Mutating a helical minibinder against an Acinetobacter universal stress protein

The starting design is a 78-residue, three-helix minibinder that lies against a universal stress protein from Acinetobacter, mainly through its second and third helices. All structures and binding effects described here are predicted by computation, not measured.

Target sequence: MAYQNILVPVDGSETSLSVVKHAVEFAKAFNSKITVVQVMTLDPYIASEYLAHGQSNMLIERAREFIQSNINVAKDQFAAEGVHVETRLLEGENIAHTLNQAVQDLKIDLVILSSHGRTGLKKIIMGSVAQSLLTELQIPVLVIK

Starting binder sequence: SEEEEIRKDYEEILEKLKEALEKAKKRYEEEGDKEEVELVDLMLEYVEKLKERLNEETVKYVELYANFLEILYDIIEQ

Structure prediction before any mutation:
Amino acid sequence: MAYQNILVPVDGSETSLSVVKHAVEFAKAFNSKITVVQVMTLDPYIASEYLAHGQSNMLIERAREFIQSNINVAKDQFAAEGVHVETRLLEGENIAHTLNQAVQDLKIDLVILSSHGRTGLKKIIMGSVAQSLLTELQIPVLVIK
Amino acid sequence: SEEEEIRKDYEEILEKLKEALEKAKKRYEEEGDKEEVELVDLMLEYVEKLKERLNEETVKYVELYANFLEILYDIIEQ
């Protein structure tokens, strides 16, 4: 009801200034916490390589570093608008399920998304992910166009 | 069928990624960047294993594979 905990998922494309500005408006109006996340899915092949080598796979570590850079860029965008945010890299088997788990763990009461996917591979595949998110999430979702 | 269309889209995605990786490998070899060449070779090996396993299971996990493949693609295109 009071939008106290807001989740902002990013997907590695340039974060829309509109998404940042809307989330900032909510945070200032409701005194909200904002958490910026990006999900990395772990397919069975990569997961088994991780277990077999005991710690890390070079592919997984480079993906983690890249995602950390993405969410740090997003954090800086919020800071430029005067809002400090928390950041998290999320790992899971399914994007929508992983985000729903984060919603529960962080007691999120609003998710703010960009409706603009990006080009290339993202365009072919990520449309269905957006639909899955709207089906899986049981709390208010704000989609910024 | 819908499953066959998804499989064809996935095959196309894997082929495009392979082409991007091969270009990146040539660039890194010319630059003498041995660590990046090793990374690209691991990515190429991963792509080949997915192509070999392309089946009903792969279609079921398209979202899972697509997310990670997209991250790899973005890393290479940086």

Binder helix 2 covers target M58, L59 and R62 at one end and Y45 and I46 at the other. Helix 3 crosses the target strand holding V39, M40 and T41 and continues toward target F66, while helix 1 touches a hydrophobic patch of target L121, I124 and I125. Each mutant is compared with the parent sequence, meaning the best design so far.

The first mutant combines L39P and R53Q in helix 2. Binder L39 rests on target M58, L59 and R62, while R53 grazes target Y45. Predicted affinity decreases relative to the parent sequence, which stays. The mutant cannot be placed reliably, but proline, lacking a backbone amide hydrogen, probably disrupts the helix.

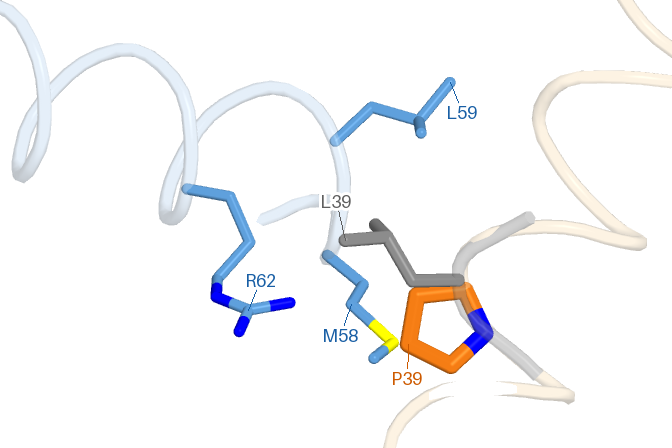
L39P overlaid on the earlier pose, with the old side chain gray, the new one orange, and target M58, L59 and R62 blue. These views use one predicted model apiece and draw its polar contacts as dashes; the text goes by what most predictions agree on, which may be fewer bonds.

E63S and F68H alter helix 3, where E63 hydrogen-bonds to target N94 and F68 sits among target M40, I46, L59 and A63. The pair makes a poorer predicted binder and is dropped. Its placement is uncertain, though polar histidine plausibly suits that greasy pocket badly.

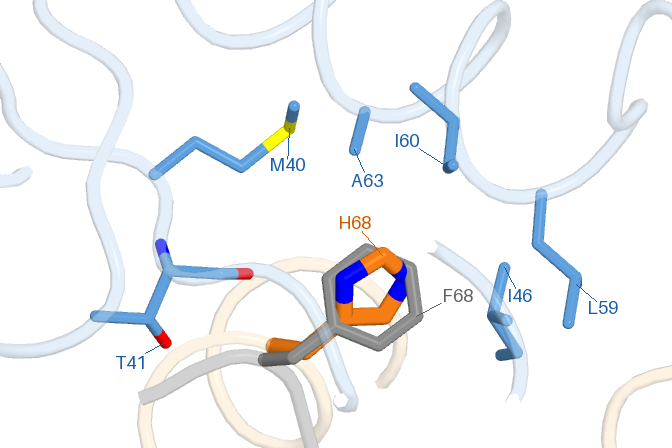
F68H among target M40, I46, L59 and A63.

I13S, L64Q and E70Q come together. Binder I13 touches the target's L121 patch, L64 lies along target T41 to P44 and E93, and E70 meets target K122. Introducing them raises predicted affinity, and this becomes the parent sequence. Q64 adds a hydrogen bond to the backbone of target E93, S13 retains only target L121, and Q70 touches target L121 and K122. Glutamine may suit the polar loop better than leucine, although no mutation is isolated.

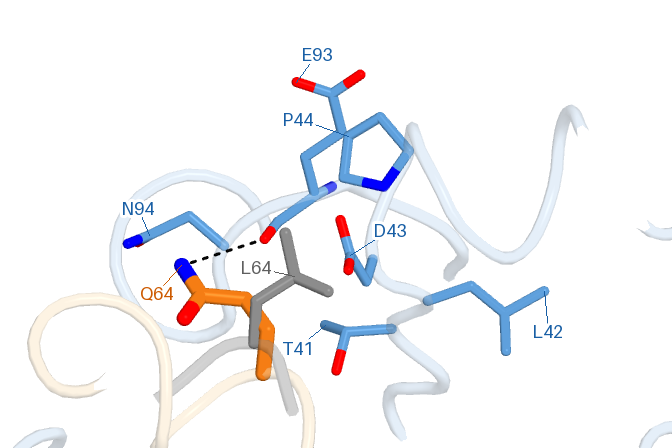
L64Q beside target T41, D43 and E93.

E45W changes a helix 2 residue with no stable contact, and D74V one that leans on target F66. The predicted consequence is weakened binding, so neither is kept. W45 reaches target E49 and V74 touches target G12 and F66, but binder A66 loses target I125. Valine's low helix propensity may outweigh the added contacts.

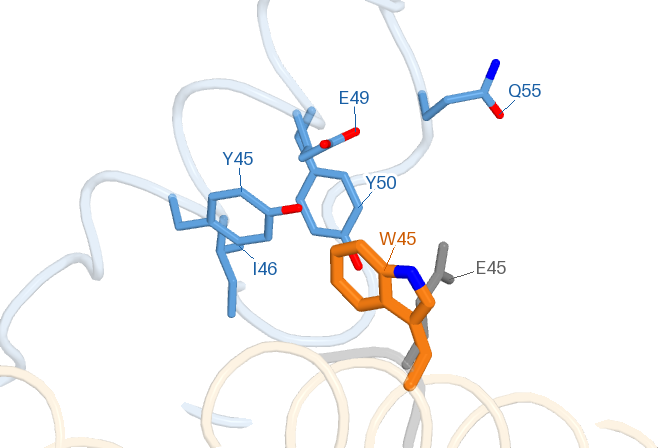
E45W near target Y45, E49 and Y50.

K49Y and L50H are neighbors on helix 2. In the parent sequence, K49 forms a salt bridge with target E49, and L50 has no regular partner. Computed affinity increases, and both are carried forward. Y49 lies against target P44 and Y45, while H50 hydrogen-bonds to target D43. Ring packing, the new polar bond or both may repay the lost salt bridge.

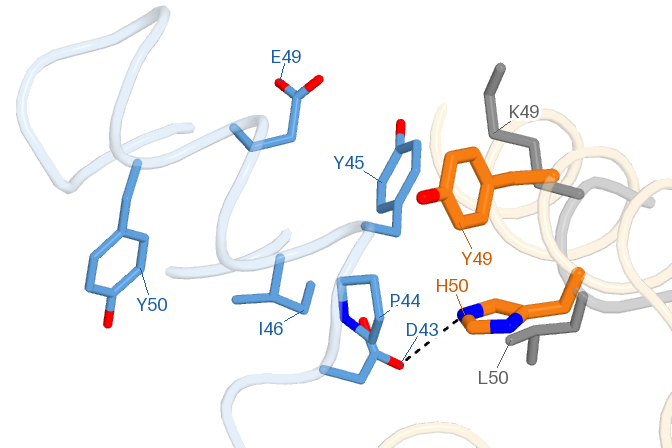
K49Y and L50H beside target D43, P44, Y45 and E49.

H50L, Q64S and N67D replace hydrogen-bonding residues: H50 bonds to target D43, Q64 to target T41, L42 and E93, and N67 to target V39 and T41. They make a far poorer predicted binder and are discarded. L50 disengages, S64 loses the bond to target L42, and D67 stays in contact without its hydrogen bonds. Aspartate lacks asparagine's donor group, which may explain part of the loss.

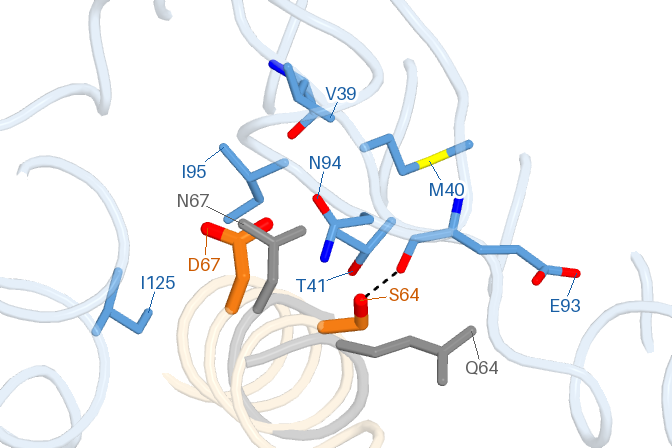
N67D and Q64S near target V39, T41, E93 and I95.

I6W changes a helix 1 contact with target I124, and Y49L replaces the ring against target P44 and Y45. Introducing them lowers modelled affinity, so the parent sequence stands. W6 only brushes target I124, and L49 keeps target Y45 but loses P44. Leucine probably covers this surface less well than a flat ring.

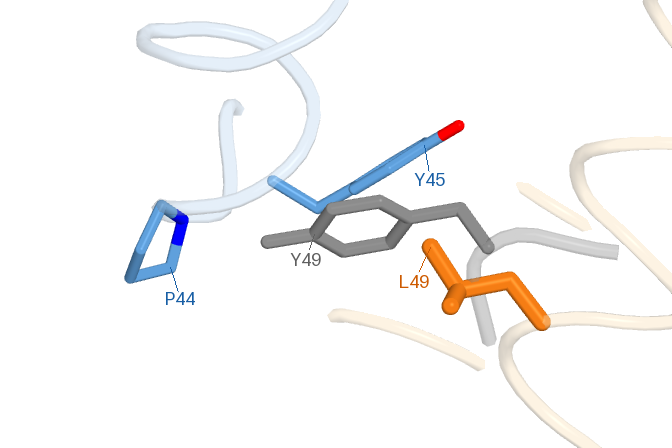
Y49L beside target P44 and Y45.

L42F and N67T alter a leucine on target M58 and L59 and the asparagine bonded to the target strand. The expected consequence is weaker binding, and both are left behind. F42 trades target M58 for N57, while T67 touches target T41 and I95 without hydrogen bonding. Threonine may be too short to stand in for the amide.

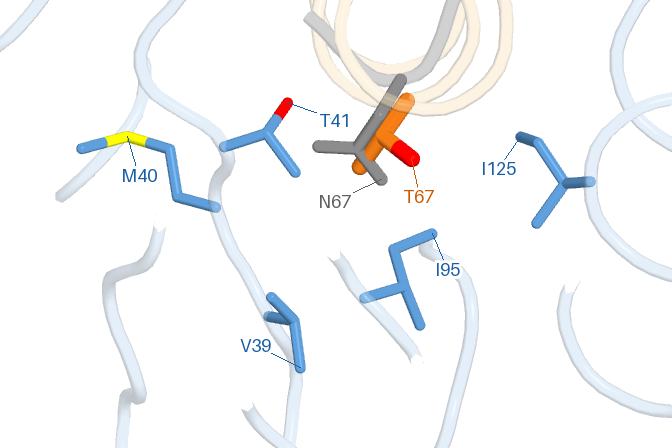
N67T near target V39, T41 and I95.

In the next mutant, E45Q changes a residue skimming target Y45, and L72A shortens one touching target L59. Predicted affinity falls below that of the parent sequence, which is retained. Q45 remains marginal, whereas A72 no longer reaches the target. The lost hydrophobic contact seems the likelier cause.

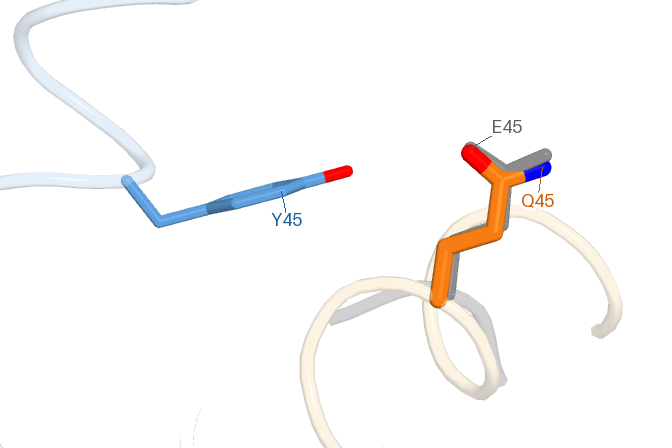
E45Q beside target Y45.

S13H, Y46I and N67S span all three helices. S13 touches target L121, Y46 bonds to target D43 and lies on target Y45 and I46, and N67 bonds to the strand. The trio makes a poorer binder in the model and is set aside. H13 keeps its contact, but the new residues at binder positions 46 and 67 lose their hydrogen bonds, a likely source of the decline.

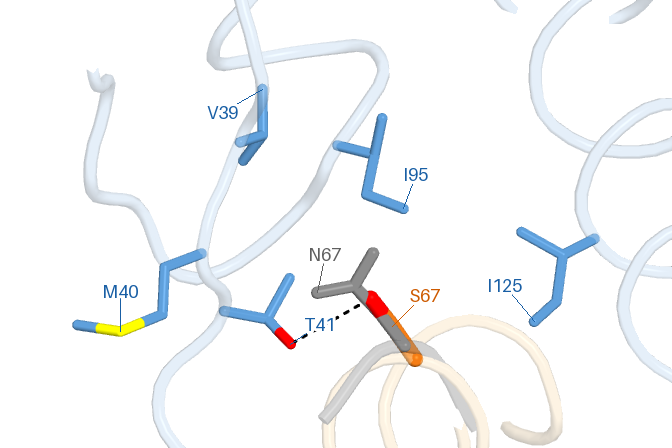
N67S near target V39, T41 and I95.

Y46L and E63I replace the binder's hydrogen-bond partners for target D43 and N94, respectively. Introducing them keeps predicted affinity about the same, and the parent sequence is unchanged. L46 touches target D43 and Y45 without the bond, while I63 reaches target I124, I125 and S128. New hydrophobic packing may offset the lost polar interactions.

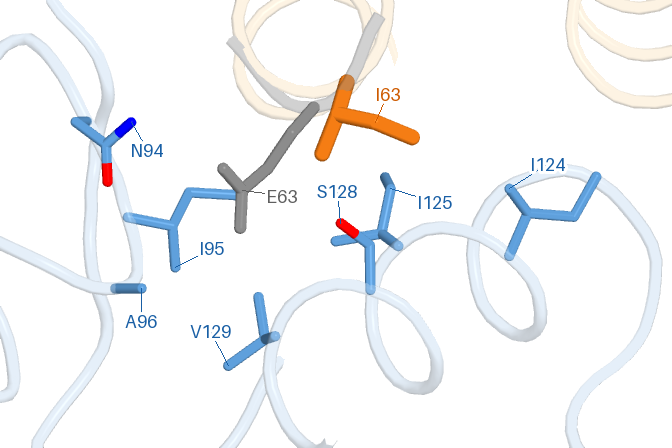
E63I among target N94, I124, I125 and S128.

L69M and I71V modify helix 3, where L69 touches target L121 and I71 meets target M40, A63 and I67. The predicted consequence is roughly preserved binding, and neither is adopted. M69 keeps its partner, and V71 gives up only target M40. These positions appear to tolerate modest hydrophobic swaps.

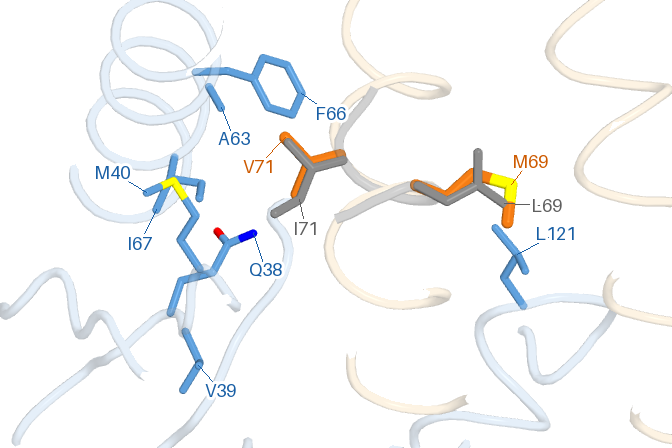
I71V and L69M with target M40, A63, I67 and L121.

S13P, L39Y and I75L change residues resting on target L121, on target M58, L59 and R62, and on target R62 and F66, respectively. Computed affinity drops sharply, and the mutant is rejected. All three keep those partners, so their contacts explain little, although binder D74 loses a salt bridge to target K122 and binder Q64 its bond to target L42. Proline may distort helix 1.

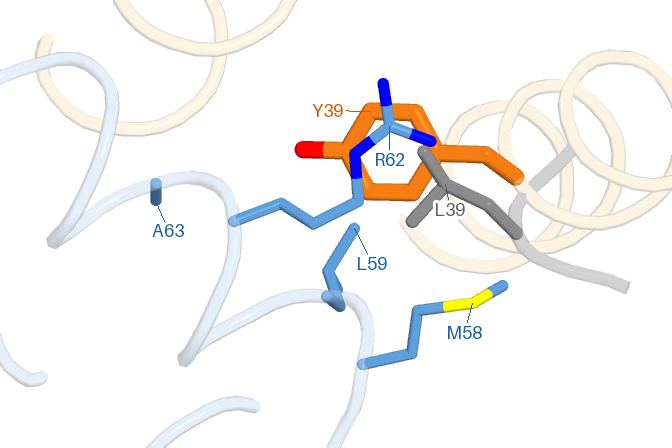
L39Y against target M58, L59 and R62.

L39E and Q70R add charges where L39 covers target M58, L59 and R62 and Q70 touches target K122. They make a poorer predicted binder and are not kept. E39 pairs with target R62 but loses L59, and binder E36 loses its own bridge to R62. R70 pairs with target D11 but approaches the positive target R118. Lost packing and repulsion may outweigh the new salt bridges.

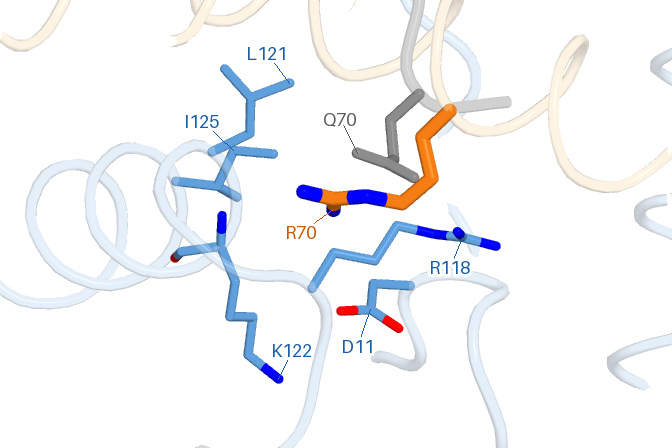
Q70R near target D11, R118, L121 and K122.

Y49E replaces the ring on target P44 and Y45, and Q78N shortens the terminal residue beside target F66. Introducing them lowers expected affinity, leaving the parent sequence in place. N78 keeps its contact, but the binder's new glutamate loses the ring's packing and sits near target E49, where like charges probably repel.

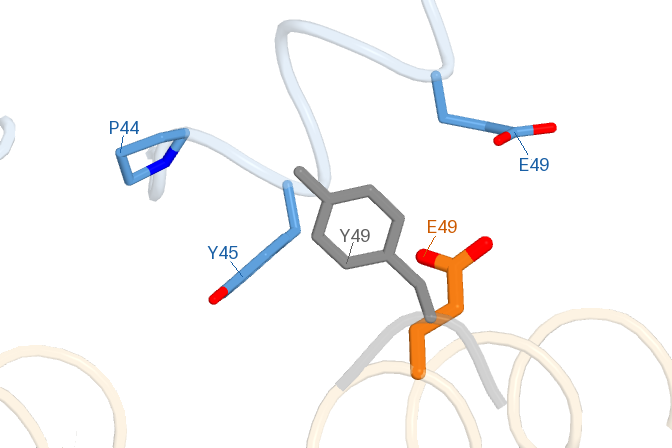
Y49E with target P44, Y45 and E49.

E36V and E63M replace glutamates that form a salt bridge with target R62 and a hydrogen bond with target N94. The predicted consequence is greatly weakened binding, and both are dropped. V36 makes no lasting contact, while M63 touches target I124 and S128. Since an earlier mutant tolerated losing E63, the missing salt bridge is the stronger suspect.

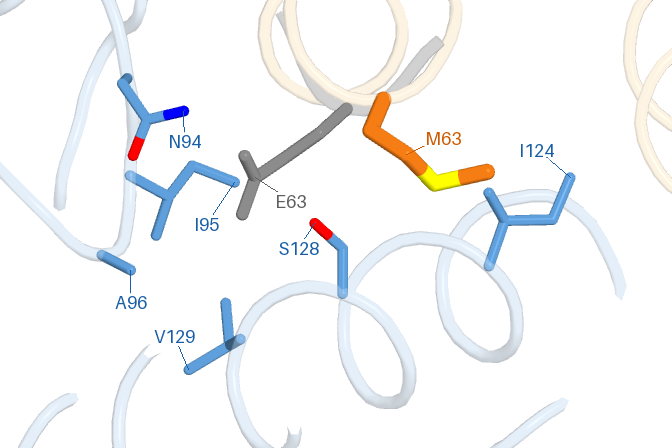
E63M near target N94, I124 and S128.

E63I returns alongside F68M. Binder E63 bonds to target N94, and F68 contacts target M40, I46, L59 and A63. Predicted affinity increases, making this the parent sequence. I63 again lies on target I124, I125 and S128, M68 keeps target M40 and I46, and binder Q64 gains a bond to the backbone of target I95. Isoleucine's packing may pay off with binder Y46 intact, or flexible methionine may let the helix settle better.

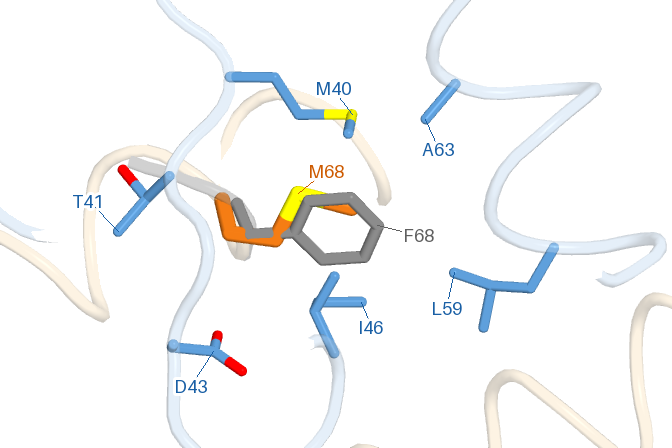
F68M among target M40, I46, L59 and A63.

E38Q changes a contact with target M58, and I75E a residue nestled against target R62, A63 and F66. They make a far poorer predicted binder and are discarded. The binder shifts position, with Q38 still on target M58 but E75 disengaged. The cost of burying a charge on this largely hydrophobic surface is a likely reason.

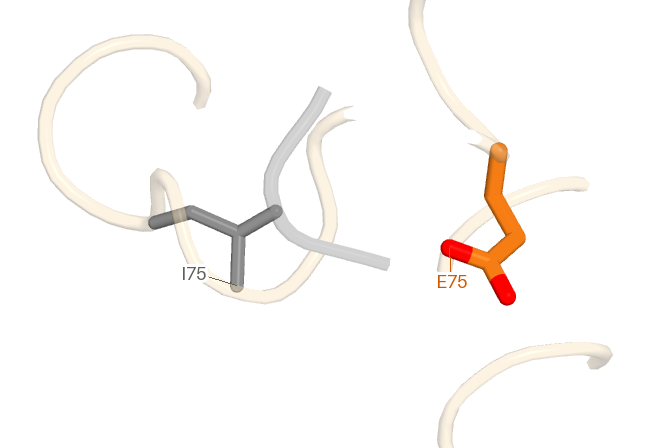
I75E, with the earlier binder overlaid on the new pose.

The best design carries I13S, K49Y, L50H, E63I, L64Q, F68M and E70Q, and is predicted to bind far better than the start.

Final binder sequence: SEEEEIRKDYEESLEKLKEALEKAKKRYEEEGDKEEVELVDLMLEYVEYHKERLNEETVKYVIQYANMLQILYDIIEQ

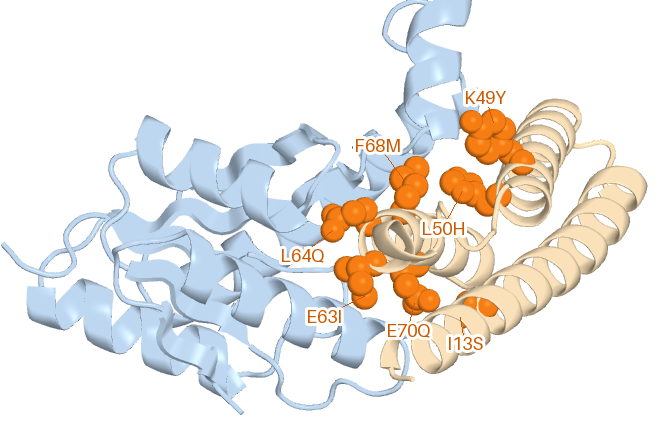
The final complex, with the target pale blue, the binder pale orange and side chains that differ from the start as orange spheres.

Because mutations always came in groups, preferences at single positions remain inferences. The predictions favor a hydrophobic face against the target helix running through M58 to I67, supplied by binder L39, L42, M43, I71, L72 and I75. They also favor isoleucine at binder position 63, facing target I124 and I125, together with methionine at 68, facing target M40 and I46.

Around that packing, the predictions favor specific polar partners: binder N67 and Q64 bonding to the target strand and the backbone near N94, binder Y46 and H50 bonding to target D43, and binder E36 pairing with target R62. An aromatic ring at binder position 49 suits target P44 and Y45. They argue against proline within helices, acidic residues at binder positions 39, 49 and 75, histidine at 68, trimming L72 to alanine, and giving up the amide of N67.